The target is a phosphotyrosine protein phosphatase I domain-containing protein from an Acidobacteriota bacterium.

Target sequence: MKEILFLCQHGGAKSVIAASHFNRVAAERGLPFVATAAAAEDPYDTVPAPVADYLHREGTDVRELTPHHVAPEEIETAARIITIGCDLSGAHERWDDVPAASEDLEGSVVAIRRHVERLAEDLDGDR

Starting nanobody, numbered sequentially along the chain: EVQLVESGGGVVQPGGSLRLSCVASRINLAYNSMAWYRQTPGNQRDWLATIATRGRENYADSVKGRFTVSRDNAKNTVYLQMNSLRPEDTALYYCRDILFSYWGQGTLVTVSS

In silico complex, binder last:
């Protein structure tokens, strides 16, 4: 099982949406990957309510979870590191065309789902 | 805040069975993907099984057909049923919340004659 690391600035929105969608797609397709979300900068204390509500409607509950700042071990062990509107030296991919979830949650979700689908397609082709 | 507590480890003979439990607090297992890992001294944690929010299960080739992951939402508990145990299954067994990577403390399984 290989690790995908999704990062956004505060770890509470775009990265969580991406990791949640990826984990669902990977499980459905039998891909040997799991995804974790983290913050590249200062993490939020909680996942913002609009994001948590969206994910709950999709079958994922993050309301009691706390975003964390990315750990060096997570960077070192990840097979892929993907940044979403933030920077990390050594990231494998950057998704810079995703609107801020606080400004356009629906647009953020659509963009993230498209990127996740392409990523899953690429990983499936590599196996 | 979020805590995962594994239990059910112990000493068992080769060919035996054990059921491990992972009880979660502050996280609803019906709505979160969970995984089981194991670790031997001096090695990285090895993935064994994943149970997704929609109930889909995935297994490492080394445990397919012998181990079964399951979930009891009423008890907020994930299980690992381990059958046909072998000495090489001796390890510390962990459960994990995948999305934010919370880990339990582990429960020890020893398979020896």
């Amino acid at each position: 099982m290989k690790e995908i690391l999704f990062l956004c600035q505060h770890g509470g929105a775009k990265s969580v949406i991406a990791a949640s969608h990826f984990n669902r797609v990977a499980a459905e397709r039998g891909l040997p990957f799991v995804a974790t979300a983290a913050a590249a900068e200062d993490p939020y204390d909680t996942v913002p309510a609009p994001v948590a509500d969206y994910l709950h409607r999709e079958g994922t509950d993050v309301r009691e979870l706390t975003p964390h700042h990315v750990a060096p071990e997570e960077i070192e062990t990840a097979a892929r590191i993907i940044t979403i509107g933030c920077d990390l030296s050594g990231a494998h991919e950057r998704w810079d065309d995703v609107p801020a979830a606080s400004e356009d949650l629906e647009g953020s979700v659509v963009a993230i789902r498209r990127h996740v689908e392409r990523l899953a397609e690429d990983l499936d082709g590599d196996r | 805040e979020v805590q995962l507590v594994e239990s059910g480890g112990g000493v068992v003979q080769p060919g035996g069975s054990l059921r491990l439990s992972c009880v979660a607090s502050r996280i609803n297992l019906a709505y979160n993907s969970m995984a089981w890992y194991r670790q031997t001294p001096g090695n990285q944690r090895d993935w064994l099984a994943t149970i997704a929010t929609r109930g889909r299960e995935n297994y490492a080739d080394s445990v397919k057909g012998r181990f079964t992951v399951s979930r009891d939402n009423a008890k907020n508990t994930v299980y690992l049923q381990m059958n046909s145990l072998r000495p090489e299954d001796t390890a510390l067994y962990y459960c994990r919340d995948i999305l934010f990577s919370y880990w339990g403390q582990g429960t020890l399984v020893t398979v020896s004659s």

Nothing was tested at the bench, so all structures and changes in binding described here are computed predictions.

Step 1 combined Y31→R/R96→H and ranked far worse than the starting design, which remained the reference. In CDR1, Y31 had rested against target H56, G59, T60 and D61, pairing its backbone with that of D61. In CDR3, R96 had formed a salt bridge to target E3 and a hydrogen bond to target T36. The variant could not be placed reliably. Losing the aromatic ring or the long, charged side chain could each have been responsible.

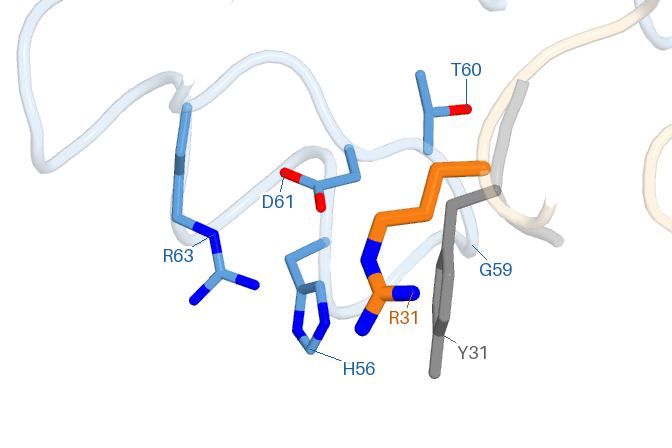
Y31→R, laid onto the earlier design's pose, near target H56, G59, T60, D61 and R63, with the old side chain gray, the new one orange and target residues blue. These views use one predicted model apiece and draw its polar contacts as dashes; the description keeps to bonds found in a majority of the models.

Step 2, Y102→N in CDR3, left computed binding about level and was not kept. The tyrosine had leaned on target L65 and hydrogen-bonded to the backbone of target T66, whereas asparagine only grazed L65. Binder R56 gained contact with target A27. The tyrosine's interactions appeared to be dispensable.

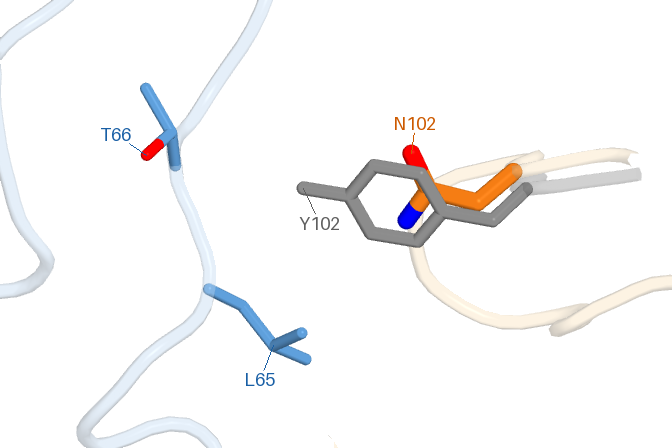
Y102→N beside target L65 and T66.

Step 3 introduced A52→F in CDR2, and computed binding went up. Alanine had hardly reached target A27, but phenylalanine lay against both this helix residue and V34 on a target strand. Binder R56 also settled against A27. The ring probably covered nonpolar surface that a methyl group had left exposed. This variant became the reference.

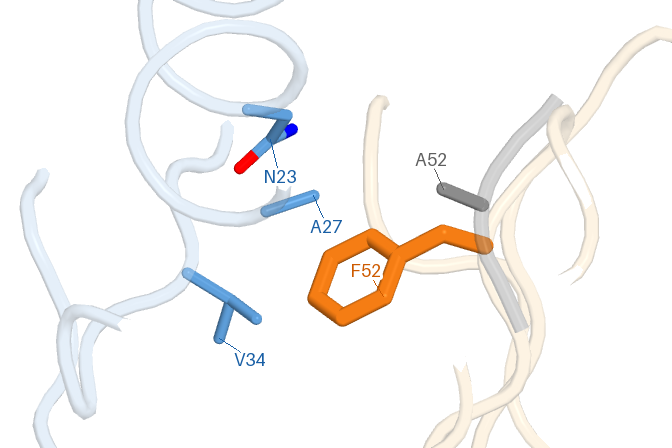
A52→F with target N23, A27 and V34.

Step 4, L99→A/F100→V in CDR3, scored far below the reference. L99 had touched target A19 and paired its backbone with target A37. F100 had nestled among target V16, A37, V47, L65, T66 and P67, with a backbone hydrogen bond to target H68. With both side chains shortened, no dependable binding arrangement emerged. The pair plausibly served as a hydrophobic anchor, though their contributions could not be separated here.

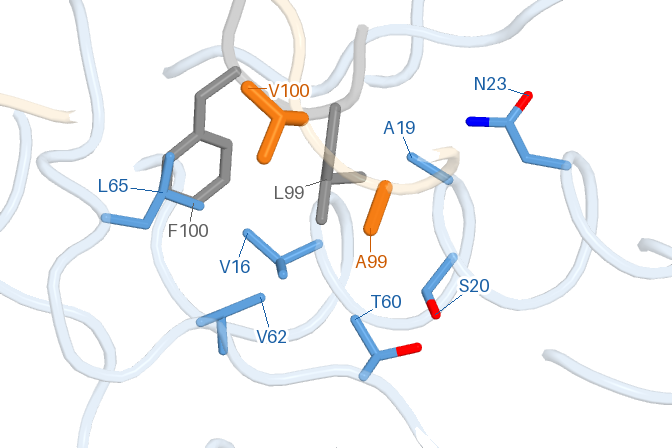
L99→A/F100→V with target V16, A19, S20, N23, T60, V62 and L65.

In step 5, S33→V in CDR1 ranked higher and became the reference, with F52 retained. Serine had made no lasting contact, while valine sat against the target's helix residue N23. Binder V2 and R26 gained contact with target E64, and binder L99 with target V16, although binder R96 and I98 lost their hydrogen bonds to target T36. The added nonpolar bulk may have seated the loops better, outweighing those bonds.

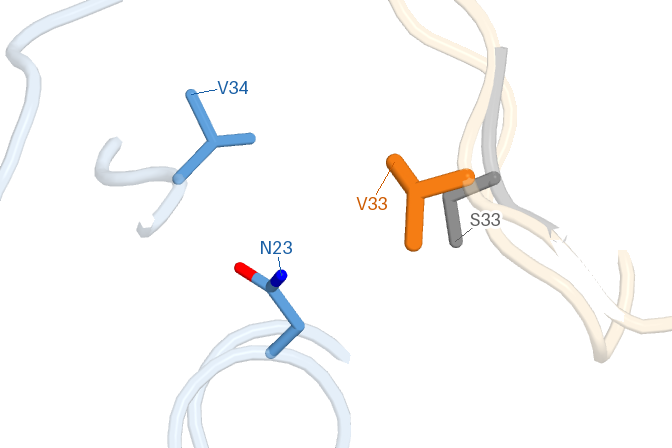
S33→V near target N23 and V34.

With F100→T in step 6, computed binding fell sharply. Of the hollow that the phenylalanine had occupied, threonine touched only target L65, and the backbone bond to target H68 disappeared. Binder R96 and I98 regained their bonds to target T36 without rescuing the design. A small, partly polar side chain seemed unable to fill this largely hydrophobic space.

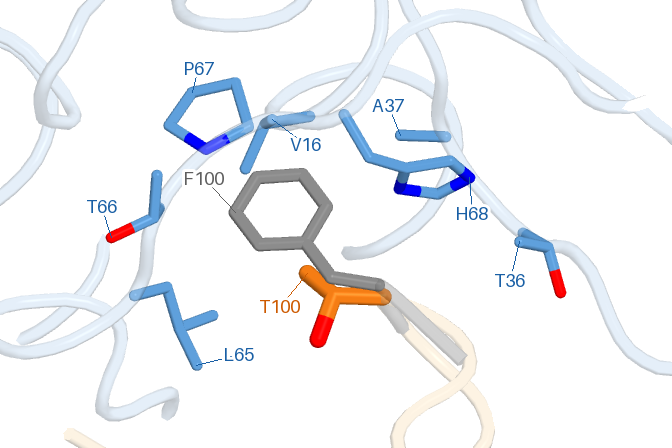
F100→T with target V16, T36, A37, L65, T66, P67 and H68.

Step 7 made F100→P, which also ranked far lower. Proline likewise kept only target L65, and elsewhere binder I27 left that same leucine while binder V33 left target N23. Proline is nonpolar, but its ring is short and constrains the backbone, so hydrophobic character without reach was apparently insufficient.

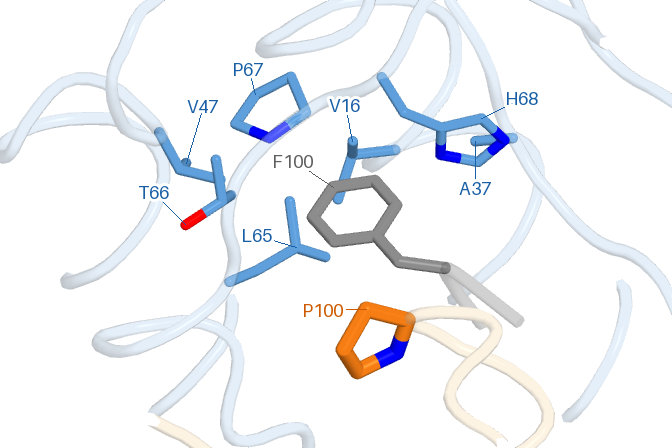
F100→P with target V16, A37, V47, L65, T66, P67 and H68.

Step 8, S101→G in CDR3, was predicted to destabilize the complex greatly. Serine had only brushed target H68 and E74, and glycine only brushed target T36, so direct contacts explained little. However, binder F100 lost target A37, L99 lost target V16, and V2 lost target E64. Glycine's flexibility may have loosened the loop carrying the anchor.

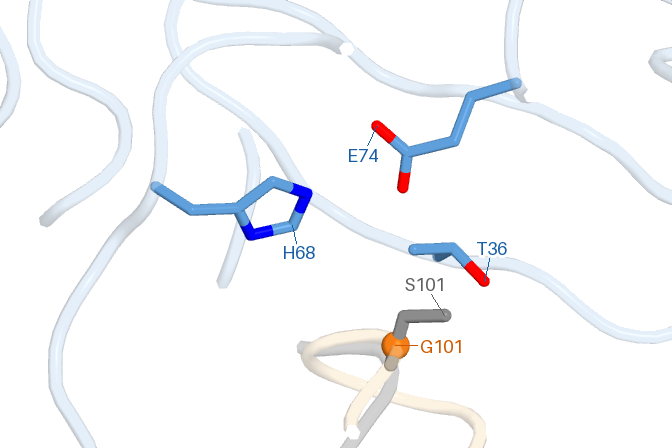
S101→G near target T36, H68 and E74.

Step 9 changed the same serine, S101→N, and ranked worse, though less severely. Asparagine formed a new hydrogen bond to target E74, while binder L99 again lost target V16. An extra polar contact was therefore no guarantee of improvement. Both results suggested that serine suited the local shape of CDR3.

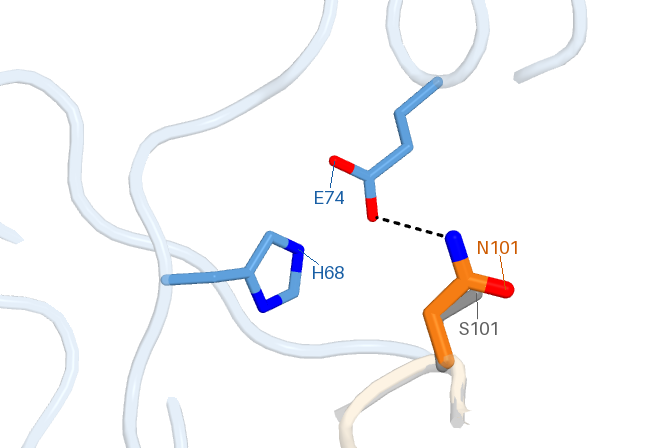
S101→N beside target H68 and E74.

Computed binding went down in step 10, with L99→V. Valine preserved the backbone pairing with target A37 but reached neither V16 nor A19 on the target helix. Because it is just as nonpolar but one carbon shorter, the result pointed to leucine's reach as a contribution beyond the backbone bond.

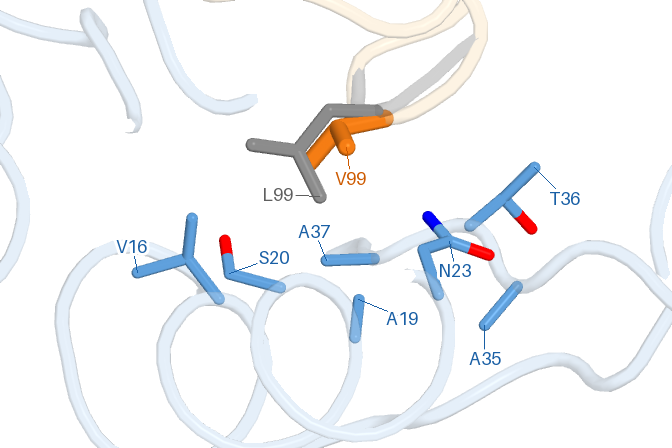
L99→V with target V16, A19, S20, N23, A35, T36 and A37.

Step 11 paired F52→E/R54→I in CDR2 and scored below the reference. Glutamate kept contact with target A27 but lost the ring's contact with target V34. Isoleucine also met A27, and it removed a positive charge that had lain close to target R24. Placing a carboxylate on a nonpolar patch was a plausible cause, but neither substitution was isolated.

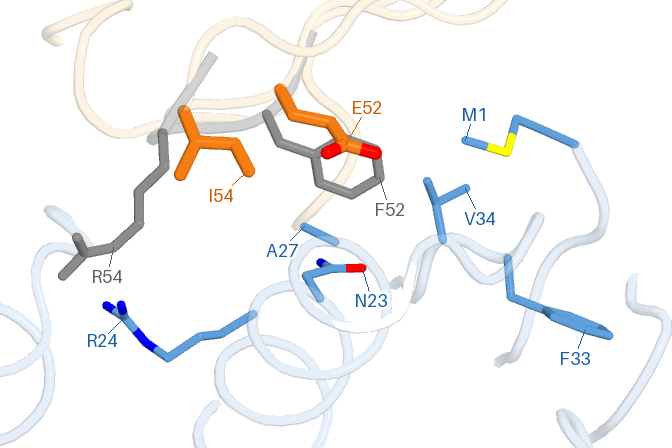
F52→E/R54→I with target M1, N23, R24, A27, F33 and V34.

In step 12, N32→S in CDR1 ranked far worse. The asparagine, hydrogen-bonded to the backbone of target D61 in the starting design, was only lightly touching that residue in the reference. Serine made no persistent contact, and binder L99 lost target V16. These small changes did not account for so large a drop; the amide may have helped shape CDR1.

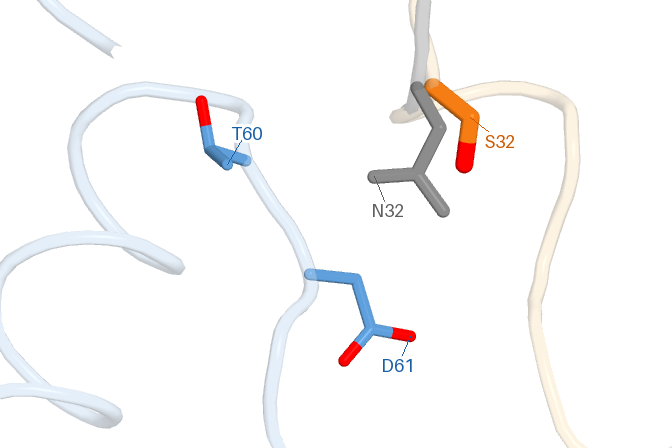
N32→S near target T60 and D61.

Step 13, T50→G in CDR2, ranked about even with the reference and was not carried forward. Threonine had skimmed target M1 and V34, and glycine lost these contacts. Binder W47 picked up V34, while binder R26 and V33 lost target E64 and N23, respectively. The threonine side chain seemed to contribute little in this background.

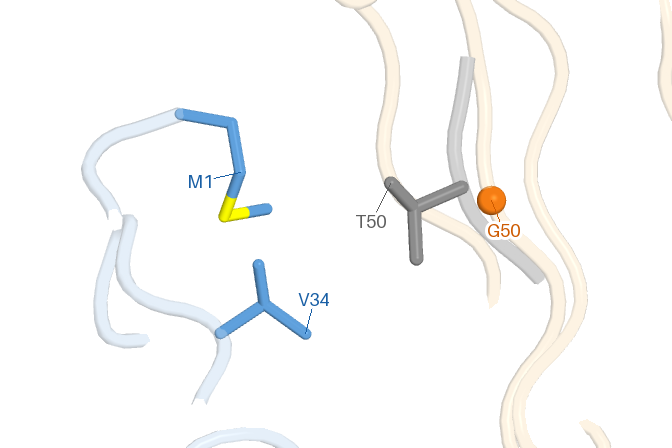
T50→G near target M1 and V34.

Step 14 introduced F100→H, and computed binding dropped steeply. Histidine lay against target V62 and L65, giving up the rest of the phenylalanine's contacts and the backbone bond to target H68. Its ring is aromatic, but smaller and more polar. Together with threonine and proline, it suggested that this site needed both bulk and hydrophobicity.

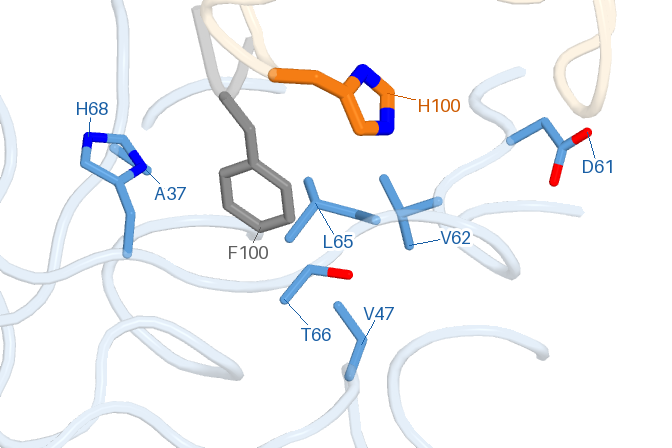
F100→H with target A37, V47, D61, V62, L65, T66 and H68.

N32→D, in step 15, scored far below the reference. Aspartate grazed target D61 much as asparagine had, but binder L99 lost target V16 and binder F100 lost target A37. Repulsion from D61 may have contributed. Since uncharged serine had also fared badly, the shared loss of the amide offered a more general explanation.

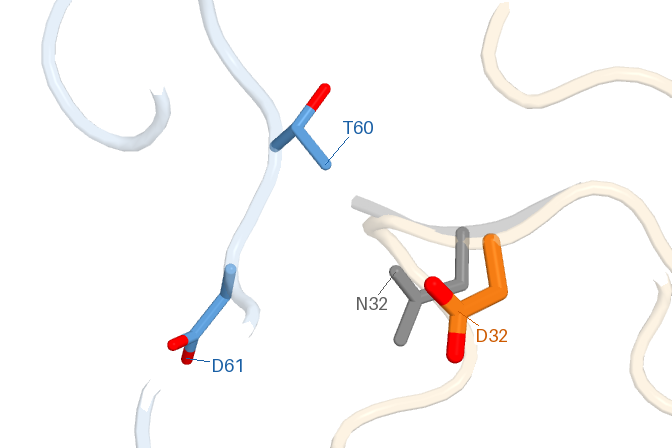
N32→D near target T60 and D61.

Step 16, L99→P, was predicted to destabilize the complex severely, and the variant's position on the target became uncertain. Leucine had touched target V16 and A19 while pairing its backbone with target A37. Proline has less reach and no backbone NH, so it probably compromised both the nonpolar fit and the pairing with the strand.

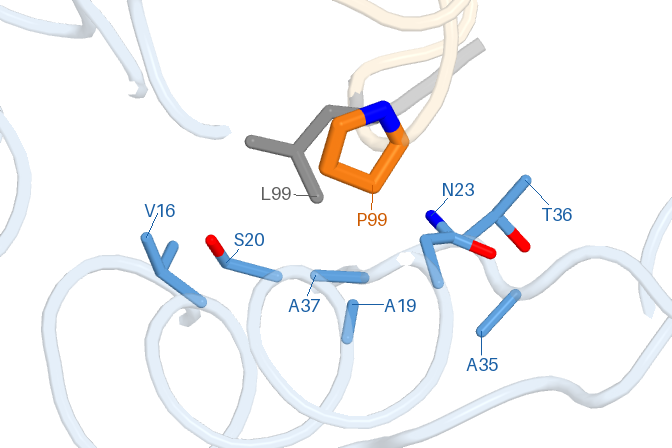
L99→P with target V16, A19, S20, N23, A35, T36 and A37.

Step 17 combined N32→Q/N58→H and ranked better. In CDR1, glutamine retained an amide on a longer side chain and hydrogen-bonded to the backbone of target D61. In CDR2, histidine kept the asparagine's contact with target M1, added target G30 and hydrogen-bonded to the backbone of target L31. Binder T50 and F52 also closed against M1. Both new side chains seemed suited to exposed loop backbone, but neither could be credited alone. Both joined F52 and V33 in the reference.

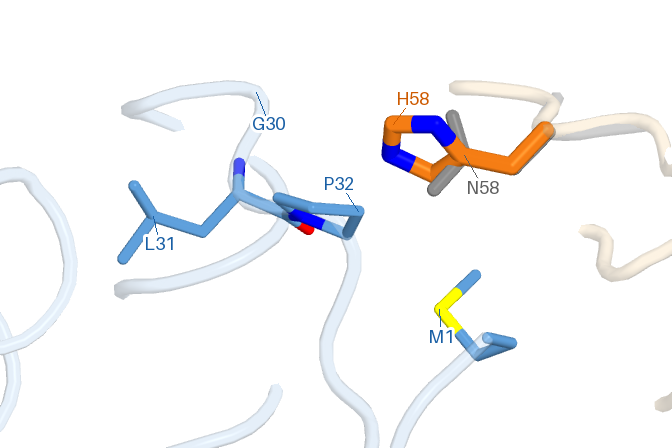
N58→H with target M1, G30, L31 and P32.

In step 18, L99→F ranked far lower. Phenylalanine kept target A19 and reached target S20 and V62, but lost target V16 and the backbone pairing with target A37. Binder I27 and T50 lost target L65 and M1, respectively, and framework residue Y37 lost a hydrogen bond to target E3. The ring was probably too bulky for a space in which valine had been too short.

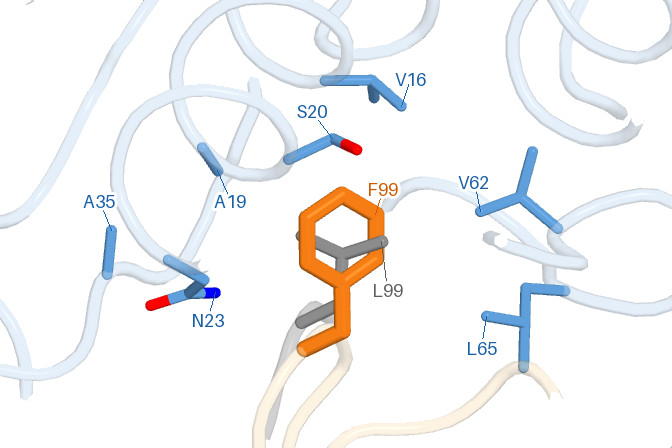
L99→F with target V16, A19, S20, N23, A35, V62 and L65.

Step 19, R54→L in CDR2, produced no clear change in computed binding and was not adopted. Arginine had formed a salt bridge to target E28 while lying against the like-charged target R24. Leucine made only a glancing contact with R24. Attraction and repulsion may have roughly cancelled, leaving little net cost to removing both.

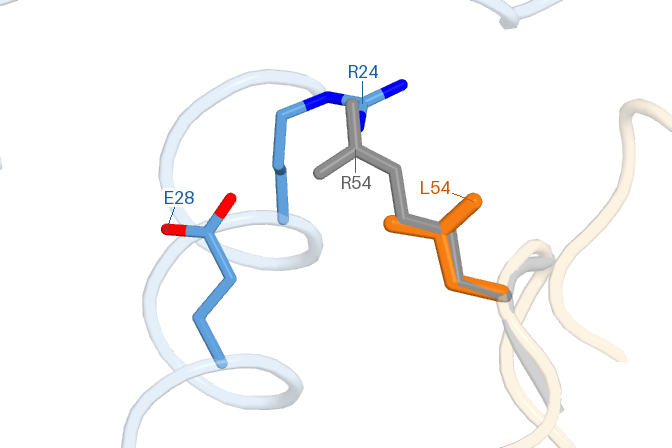
R54→L beside target R24 and E28.

The best design was the reference from step 17, carrying N32→Q/S33→V/A52→F/N58→H. It ranked far above the starting nanobody, and its interface was predicted with confidence.

Final sequence: EVQLVESGGGVVQPGGSLRLSCVASRINLAYQVMAWYRQTPGNQRDWLATIFTRGREHYADSVKGRFTVSRDNAKNTVYLQMNSLRPEDTALYYCRDILFSYWGQGTLVTVSS

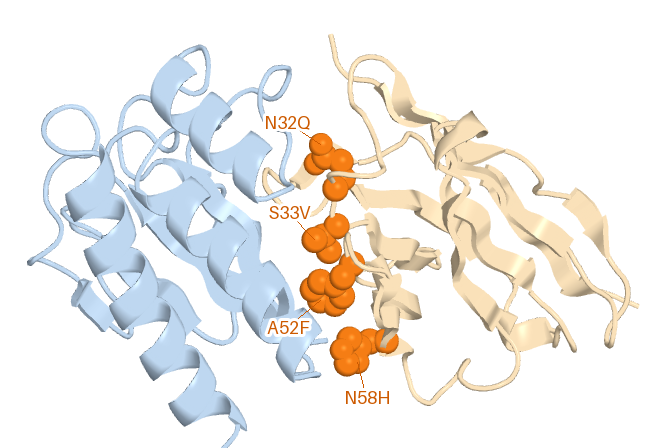
The whole final complex, with the target pale blue, the binder pale orange and the side chains that differ from the start as orange spheres.

For this target, the predictions favored a hydrophobic anchor in CDR3. Binder position 100 did best with phenylalanine, large and nonpolar enough to span the hollow around target V16, A37, V47, L65 and P67. Position 99 did best with leucine, which reached target V16 and A19 while allowing backbone pairing with target A37. Serine was preferred at neighbouring position 101.

Around that anchor, they favored an aromatic ring at binder position 52 over target A27 and V34, and a small nonpolar side chain at 33 against target N23. A neutral amide suited position 32 near target D61, with glutamine there and histidine at 58 favored as a pair that bonded to target loop backbones. Binder Y31 and R96 appeared worth retaining, although they were only changed together. Positions 50, 54 and 102 each tolerated the single substitution tried.

The predictions argued against smaller or more polar residues at binder position 100, shorter or bulkier ones at 99, proline at either, glycine or asparagine at 101, and serine or aspartate at 32. Added hydrogen bonds did not make up for a disturbed fit of the anchor.